User: What is the target, and where does the binder sit on it?

Advisor: The target is a STAS domain-containing protein from Pseudonocardia. The site is a face of beta strands and neighbouring loops, with exposed hydrophobic side chains and several arginines. All structures and binding effects here are predictions rather than measurements, and they may be mistaken.

User: Here is the target sequence: MRSRHRPARLDPVTVTTMALPETTGTSRPHMYRLATDALYATAFRLPSGRLVVSCLGAVDSASAAALDTFLRELIGPTRYVVLDLSGVEHLGTAAIETLVAVGRGGTRVRVRRGRTREVHRALAGSGALTVLEDG

And here is the starting nanobody: EVQLVESGGGLVQPGGSLRLSCTTSTSVSSLYAVGWYRQAPGKQRELVASIFGDGSKNYADSMKGRFTISRDNARNTVFLEMNNLTTEDTAVYYCNAAKLTEEDDLDIYWGQGTQVTVSS

Here is the predicted structure of the unmutated complex.
Amino acid sequence: MRSRHRPARLDPVTVTTMALPETTGTSRPHMYRLATDALYATAFRLPSGRLVVSCLGAVDSASAAALDTFLRELIGPTRYVVLDLSGVEHLGTAAIETLVAVGRGGTRVRVRRGRTREVHRALAGSGALTVLEDG
Amino acid sequence: EVQLVESGGGLVQPGGSLRLSCTTSTSVSSLYAVGWYRQAPGKQRELVASIFGDGSKNYADSMKGRFTISRDNARNTVFLEMNNLTTEDTAVYYCNAAKLTEEDDLDIYWGQGTQVTVSS
Repeated sequence: MRSRHRPARLDPVTVTTMALPETTGTSRPHMYRLATDALYATAFRLPSGRLVVSCLGAVDSASAAALDTFLRELIGPTRYVVLDLSGVEHLGTAAIETLVAVGRGGTRVRVRRGRTREVHRALAGSGALTVLEDG
Repeated sequence: EVQLVESGGGLVQPGGSLRLSCTTSTSVSSLYAVGWYRQAPGKQRELVASIFGDGSKNYADSMKGRFTISRDNARNTVFLEMNNLTTEDTAVYYCNAAKLTEEDDLDIYWGQGTQVTVSS
């Protein structure tokens, strides 16, 4: 059985910048990604500086730590992030605590849940939506 | 709402080439980004390539040099040209689009996927 040494902790502090667009001179990268055993996240930086993060898979405790580092490194001066969780099948307690902590730290966090009832129930049942915006 | 229809998947021998198409229900030039993801059996969906509204392109490192993304604005279609295919490229390939809204938000859309199988 493989150990839990899969490199979520080795990779999460590293923002993987995809190859810069060939037609841009000094433009900042448009896209960043995070990959762990359970979670694949793609962050888009909008022209306004706002961050939109699309998450796929599951946010377990190891992925939550990686996601925390990823968000904190990428959240810019606008301090506003939209998390699209519509592709997330499982949102663990550690993930919820991480997102709430980001929100309480002065970042406006808006969550888009999609159609998954498990994610909706986890957020609603935890009280996270008193800190995080829904929609 | 944006609808995405993928086509062009199929069976191909190792070393072969394939071109995938993604047709969008809205103007492809009005989208912030259109891209291709893939999901191999037992693995998570992962980015392959993206093309942004300004024409700039992004490739996952493992695909660079073998895959080319392009678009045809007149036909609202984004293409993924895949060359030198191996069995490791076997996956369902999904088109993905991001649309910038008037509220400075990003709406994300997915296609249904097209199967690519690389096999002797």

How do they meet?

Advisor: Numbering runs sequentially along each chain, without an antibody scheme. The binder's framework residues Y37, Q44, R45, E46, L47 and W110 cover the region around target Y40, T42 and L56. Y32 in CDR1 and L106 in CDR3 rest against target F44 and L46, while F52 in CDR2 meets target H30 and M31. The acidic CDR3 residues D104, D105 and D107 pair with target arginines.

User: Trial 1 takes this as the parent sequence. What does K57W/L106V/I108N do?

Advisor: It is predicted to weaken binding greatly. Binder L106 lies against target F44, L46 and V52, whereas I108 only grazes the target and K57 in CDR2 has no lasting contact. The shorter valine may underfill that hydrophobic patch, but the variant cannot be placed reliably and no edit is isolated.

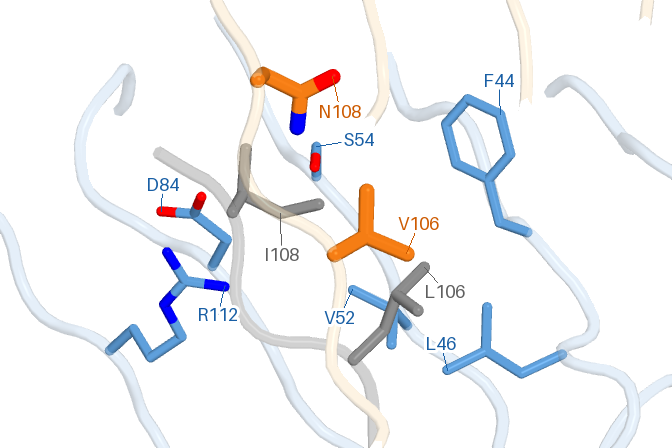
Binder edits L106V/I108N near target F44, L46, V52 and R112, with old side chains gray, new ones orange and target residues blue. Here and below, any dashes link polar atoms that lie close in one sampled model; the description keeps to bonds found in a majority of the models.

User: How does F52H/S56F/I108N fare in trial 2?

Advisor: Predicted affinity falls sharply. Histidine puts a more polar ring where binder F52 meets target H30 and M31, and phenylalanine adds bulk where S56 brushes target H30. The resulting binding mode is uncertain, and I108N could contribute too.

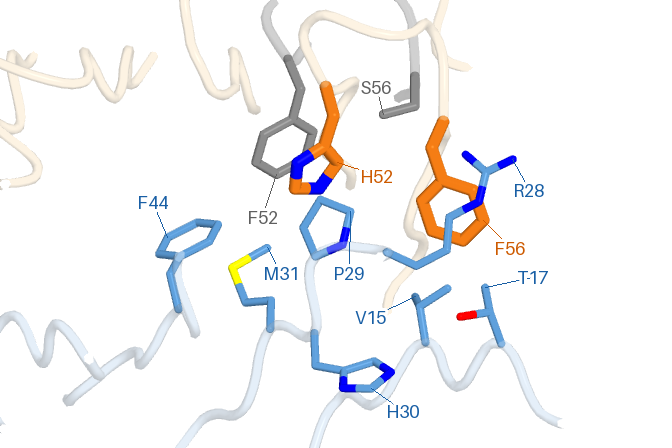
Binder edits F52H/S56F with target P29, H30 and M31.

User: Trial 3 is D104I alone, in CDR3. What happens?

Advisor: There is a predicted loss. Binder D104 hydrogen-bonds to target S48 and holds target R50 through a salt bridge and a backbone hydrogen bond. The variant has no dependable placement, but isoleucine offers neither charge nor side-chain hydrogen bonding, which suggests that this spot prefers a polar partner.

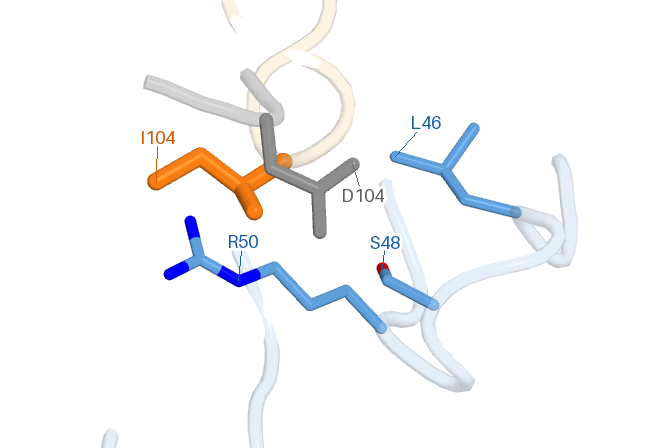
Binder edit D104I beside target L46, S48 and R50.

User: And D54L/S56H/D104L in trial 4?

Advisor: The combination is predicted to diminish binding severely. Leucine likewise removes the carboxylate facing target S48 and R50. Binder D54 and S56 only skim target H30, though replacing them may add to the cost. The new contacts remain unresolved.

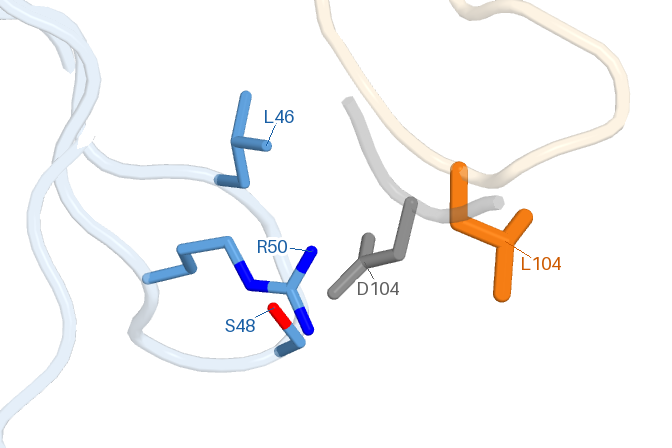
Binder edit D104L laid onto the parent's pose, near target S48 and R50.

User: What about the neighbouring D105L in trial 5?

Advisor: Predicted affinity falls. Binder D105 forms salt bridges with target R50 and R110, while leucine instead leans on target V82 and R110. Nonpolar contact apparently does not repay the lost charge pairing in this basic region.

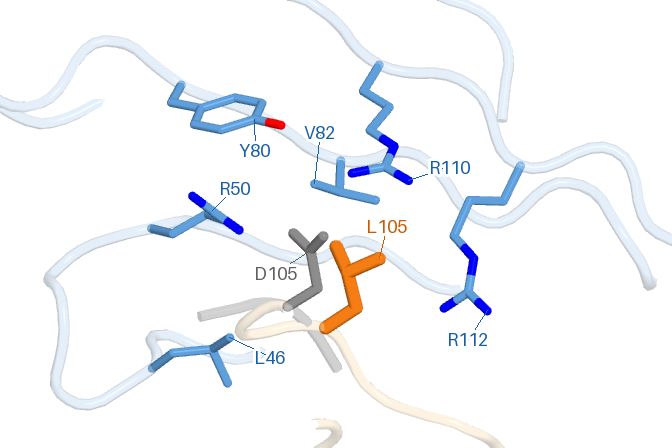
Binder edit D105L among target R50, V82 and R110.

User: Trial 6 combines K57V/D104S/I108E. What is the result?

Advisor: It gives a large predicted loss. Serine keeps binder position 104 polar but cannot form a salt bridge with target R50, and glutamate at 108 could bring like charge near target D84. Both explanations are tentative, since the variant has no clear orientation and K57V accompanies them.

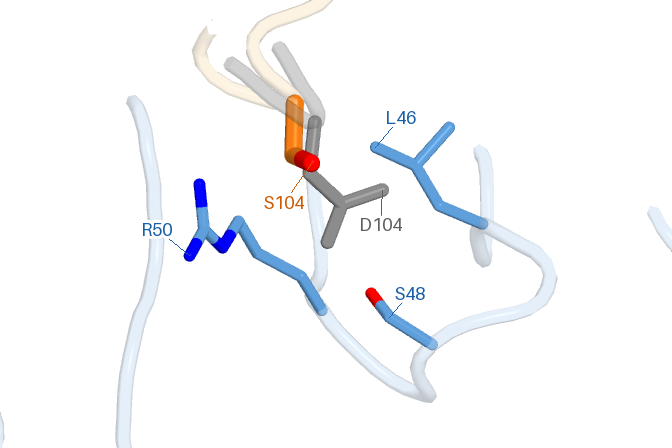
Binder edit D104S laid onto the parent's pose, beside target S48 and R50.

User: What does G53N, in CDR2, do in trial 7?

Advisor: It is predicted to strengthen binding and joins the parent sequence. Neither glycine nor asparagine keeps a contact with the target. Elsewhere, binder Y32 gains a hydrogen bond to target H30, and binder Y37 settles against target Y40. The effect may be indirect, perhaps through loop shape.

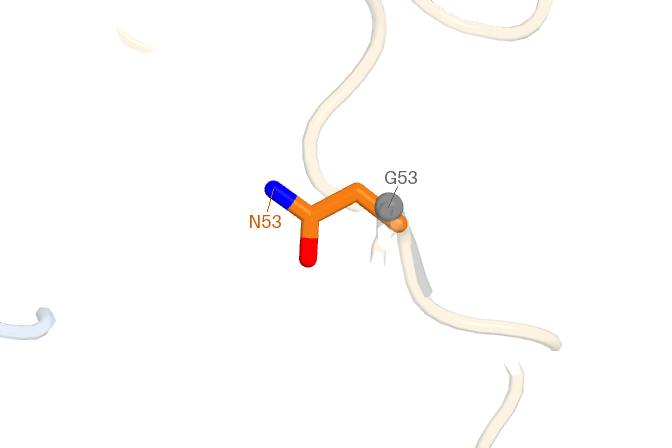
Binder edit G53N, with no target residue close enough to draw.

User: How about L106I/D107G/I108D, all in CDR3, in trial 8?

Advisor: Predicted affinity drops steeply against the new parent sequence. The edits reshape the side chain on target F44, L46 and V52, remove the salt bridge to target R112, and introduce an acid near target D84. Any of these could matter, and there is no trustworthy model of the complex to separate them.

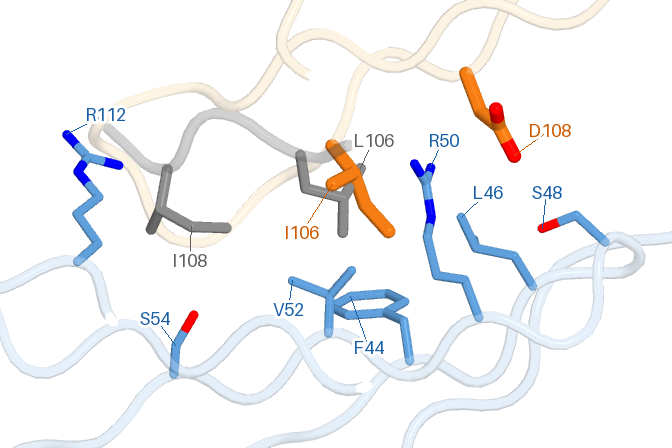
Binder edits L106I/I108D near target F44, V52, S54 and R112.

User: Trial 9 is Y32Q/F52L/L106P. How does it compare?

Advisor: It is predicted to weaken binding substantially, leaving no well-defined arrangement. Binder Y32 and L106 both cover target F44, and F52 meets target H30 and M31. Glutamine gives up an aromatic ring, while proline may distort the backbone that hydrogen-bonds to target R112. The share due to each edit is unknown.

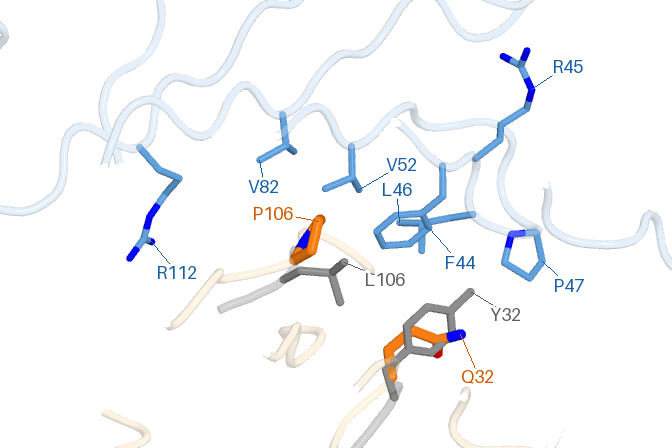
Binder edits Y32Q/L106P around target F44, L46, P47 and R112.

User: What comes of V28I/Y59F/A98W in trial 10?

Advisor: A large predicted gain makes this the parent sequence. Binder A98 in CDR3 has no stable contact, but tryptophan spreads across target T42, F44, V52 and S54. Position 28 in CDR1 stays off the interface, and position 59 in CDR2 trades a faint contact with target M18 for one with R33. Binder A33 also gains target F44, although Y32 loses its hydrogen bonds to the target. Filling space over the strands is the likeliest explanation, but A98W is not tested alone.

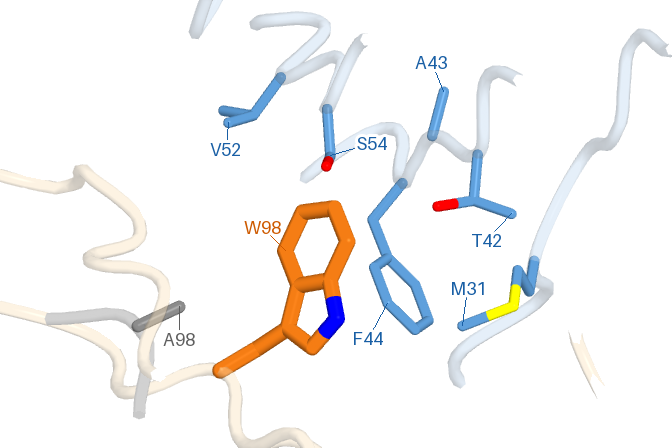
Binder edit A98W with target T42, F44, V52 and S54.

User: And A33I, in CDR1, in trial 11?

Advisor: That is predicted to diminish binding. Isoleucine keeps alanine's contact with target F44 and reaches target M31, but binder W98 loses target T42 and binder Y37 loses target Y40. The extra bulk may push its neighbours out of place.

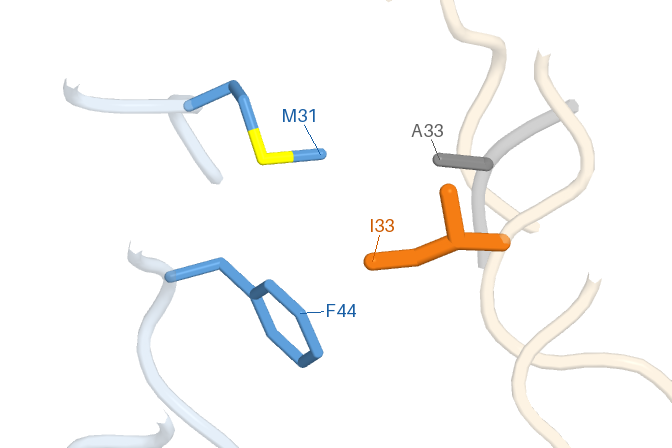
Binder edit A33I beside target M31 and F44.

User: Trial 12 makes Y32L/D54E/L106Y. What follows?

Advisor: Predicted affinity falls a long way. Binder L32 retains target F44 but gives up P29 and L46, and position 54 exchanges a salt bridge with target R28 for contact with P29. Binder Y106 gains a hydrogen bond to target D84 while leaving F44 and L46. Binder L100 also leaves target L46, so uncovering this hydrophobic patch plausibly outweighs the new contacts.

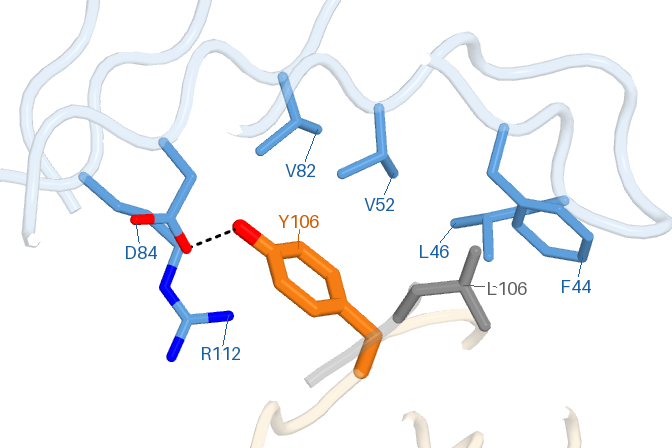
Binder edit L106Y among target F44, L46, V82 and D84.

User: What does N53D do in trial 13?

Advisor: The predicted loss is large. Binder N53 only brushes target P29 in the parent, whereas aspartate forms a salt bridge with target R28, and binder F52 loses its contact with P29. The loop may be drawn out of position, but the contacts do not explain so large a drop.

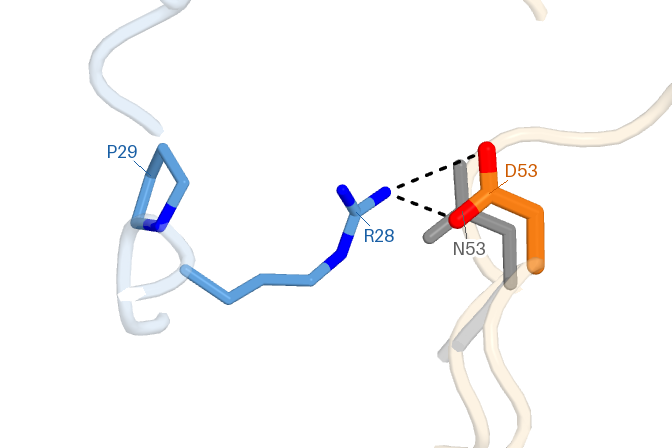
Binder edit N53D near target R28 and P29.

User: And E102D, in CDR3, in trial 14?

Advisor: Predicted affinity is essentially unchanged, and the parent sequence keeps E102. Neither acid engages the target consistently, so shortening the side chain while preserving its charge seems to matter little, even though binder F52 picks up target M31.

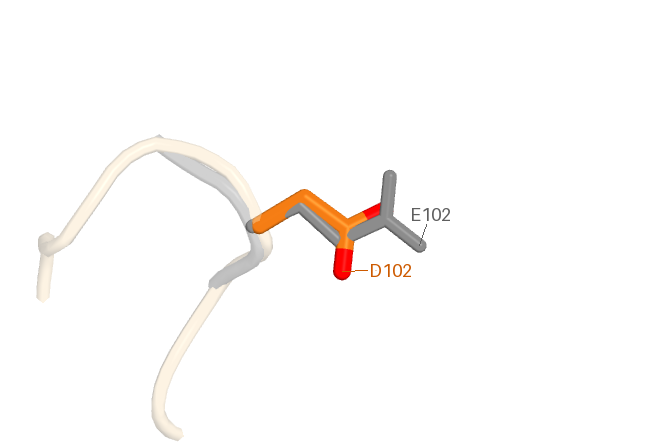
Binder edit E102D, with no target residue near enough to show.

User: How does F52V/D54Y/W98H do in trial 15?

Advisor: It is predicted to weaken binding sharply, and the binder shifts on the target. Histidine at 98 keeps target F44 but loses T42, V52 and S54. Binder position 52 moves from target P29 and F44 to M31, while Y54 meets target H30 and P47 in place of the R28 salt bridge. Reduced coverage of the strands is a plausible cause, though the edits cannot be separated.

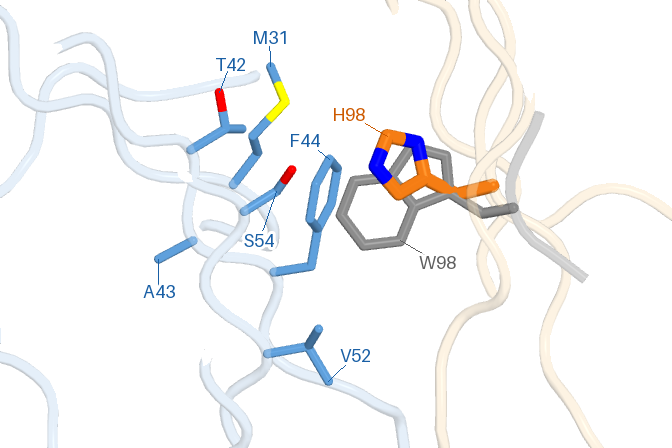
Binder edit W98H with target T42, F44, V52 and S54.

User: How does F52L/D54K/D107E do in trial 16?

Advisor: It is predicted to boost binding, and all three edits enter the parent sequence. Binder L52 preserves the contacts with target P29 and F44. K54 rests on target P29 instead of pairing with R28, and E107 only grazes target R112. Binder N58 gains target M31 and F59 gains a backbone hydrogen bond to target R33, while some framework contacts lapse. A better seated CDR2 may outweigh the lost salt bridges, but no single edit can take the credit.

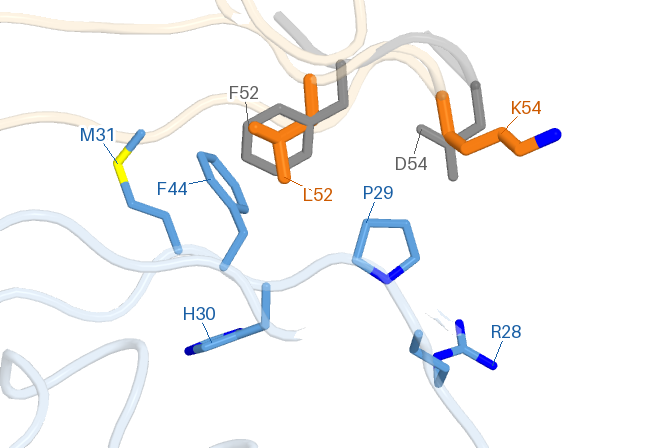
Binder edits F52L/D54K near target R28, P29, M31 and F44.

User: Trial 17 is L100P/L106Q/I108V, within CDR3. What is the effect?

Advisor: Predicted affinity plunges. In the parent, binder L100 covers target L46, L106 covers target F44, L46 and V52, and I108 lies against target S54 and D84. The variant's position is uncertain, but a constrained backbone, a polar glutamine and a shorter valine could together undo this packing.

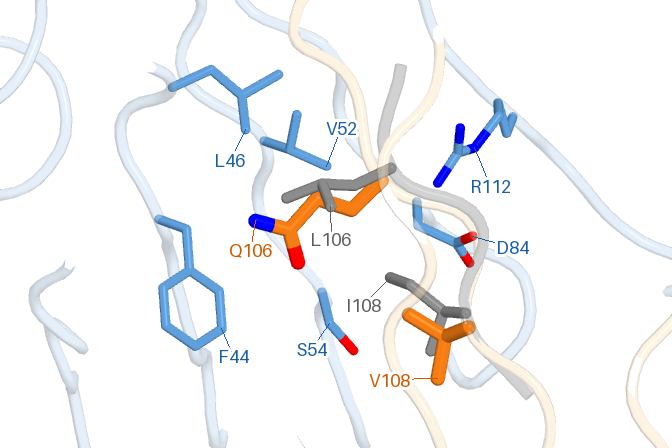
Binder edits L106Q/I108V laid onto the parent's pose, near target F44, L46, S54 and D84.

User: What about N58L, in CDR2, in trial 18?

Advisor: It brings a predicted loss. Both side chains contact target M31, but with leucine the binder shifts. Binder Y37 trades target Y40 for T42, while Q44 and L47 regain hydrogen bonds but lose contact with target A38 and R33, respectively. These mixed changes give no clear cause.

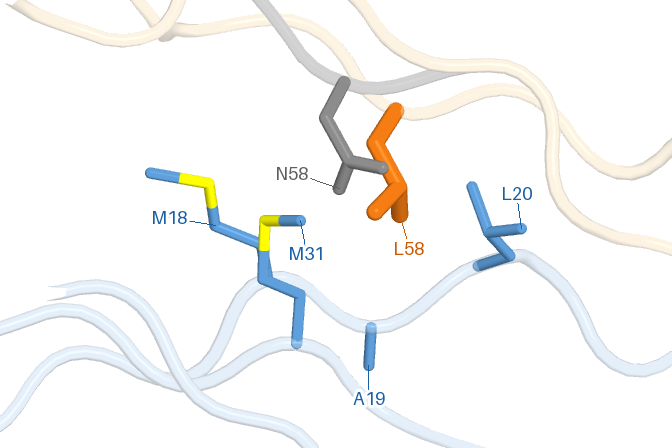
Binder edit N58L beside target M18, L20 and M31.

User: Which design is best overall?

Advisor: The design from trial 16, carrying V28I/F52L/G53N/D54K/Y59F/A98W/D107E, shows a large predicted gain over the start and has a confidently modelled interface.

Its sequence is: EVQLVESGGGLVQPGGSLRLSCTTSTSISSLYAVGWYRQAPGKQRELVASILNKGSKNFADSMKGRFTISRDNARNTVFLEMNNLTTEDTAVYYCNAWKLTEEDDLEIYWGQGTQVTVSS

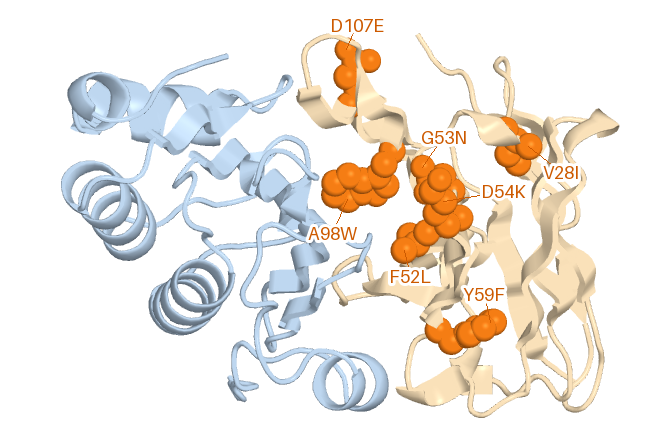
The whole final complex, with the target pale blue, the binder pale orange and side chains that differ from the start as orange spheres.

User: What does this target want from a binder?

Advisor: The predictions favor hydrophobic coverage of target F44, L46 and V52. The binder supplies it through a broad aromatic ring at 98, tyrosine at 32 and leucines at 100 and 106, with a small alanine at 33. Every replacement of L106 accompanies a large predicted loss, though always alongside other edits.

At the basic edge, they favor aspartates at binder 104 and 105, facing target S48, R50, R110 and R112. In CDR2, they prefer asparagine at 53 and 58 and accommodate L52 and K54 together beside target P29. Binder Y37, Q44, R45, E46, L47 and W110 carry the framework contact around target Y40, T42 and L56, although alternatives there are untested.

The predictions argue against hydrophobic replacements at binder 104 or 105, added bulk at 33, aspartate at 53 and leucine at 58. A new salt bridge or hydrogen bond does not by itself bring a predicted gain, particularly when nearby packing is lost.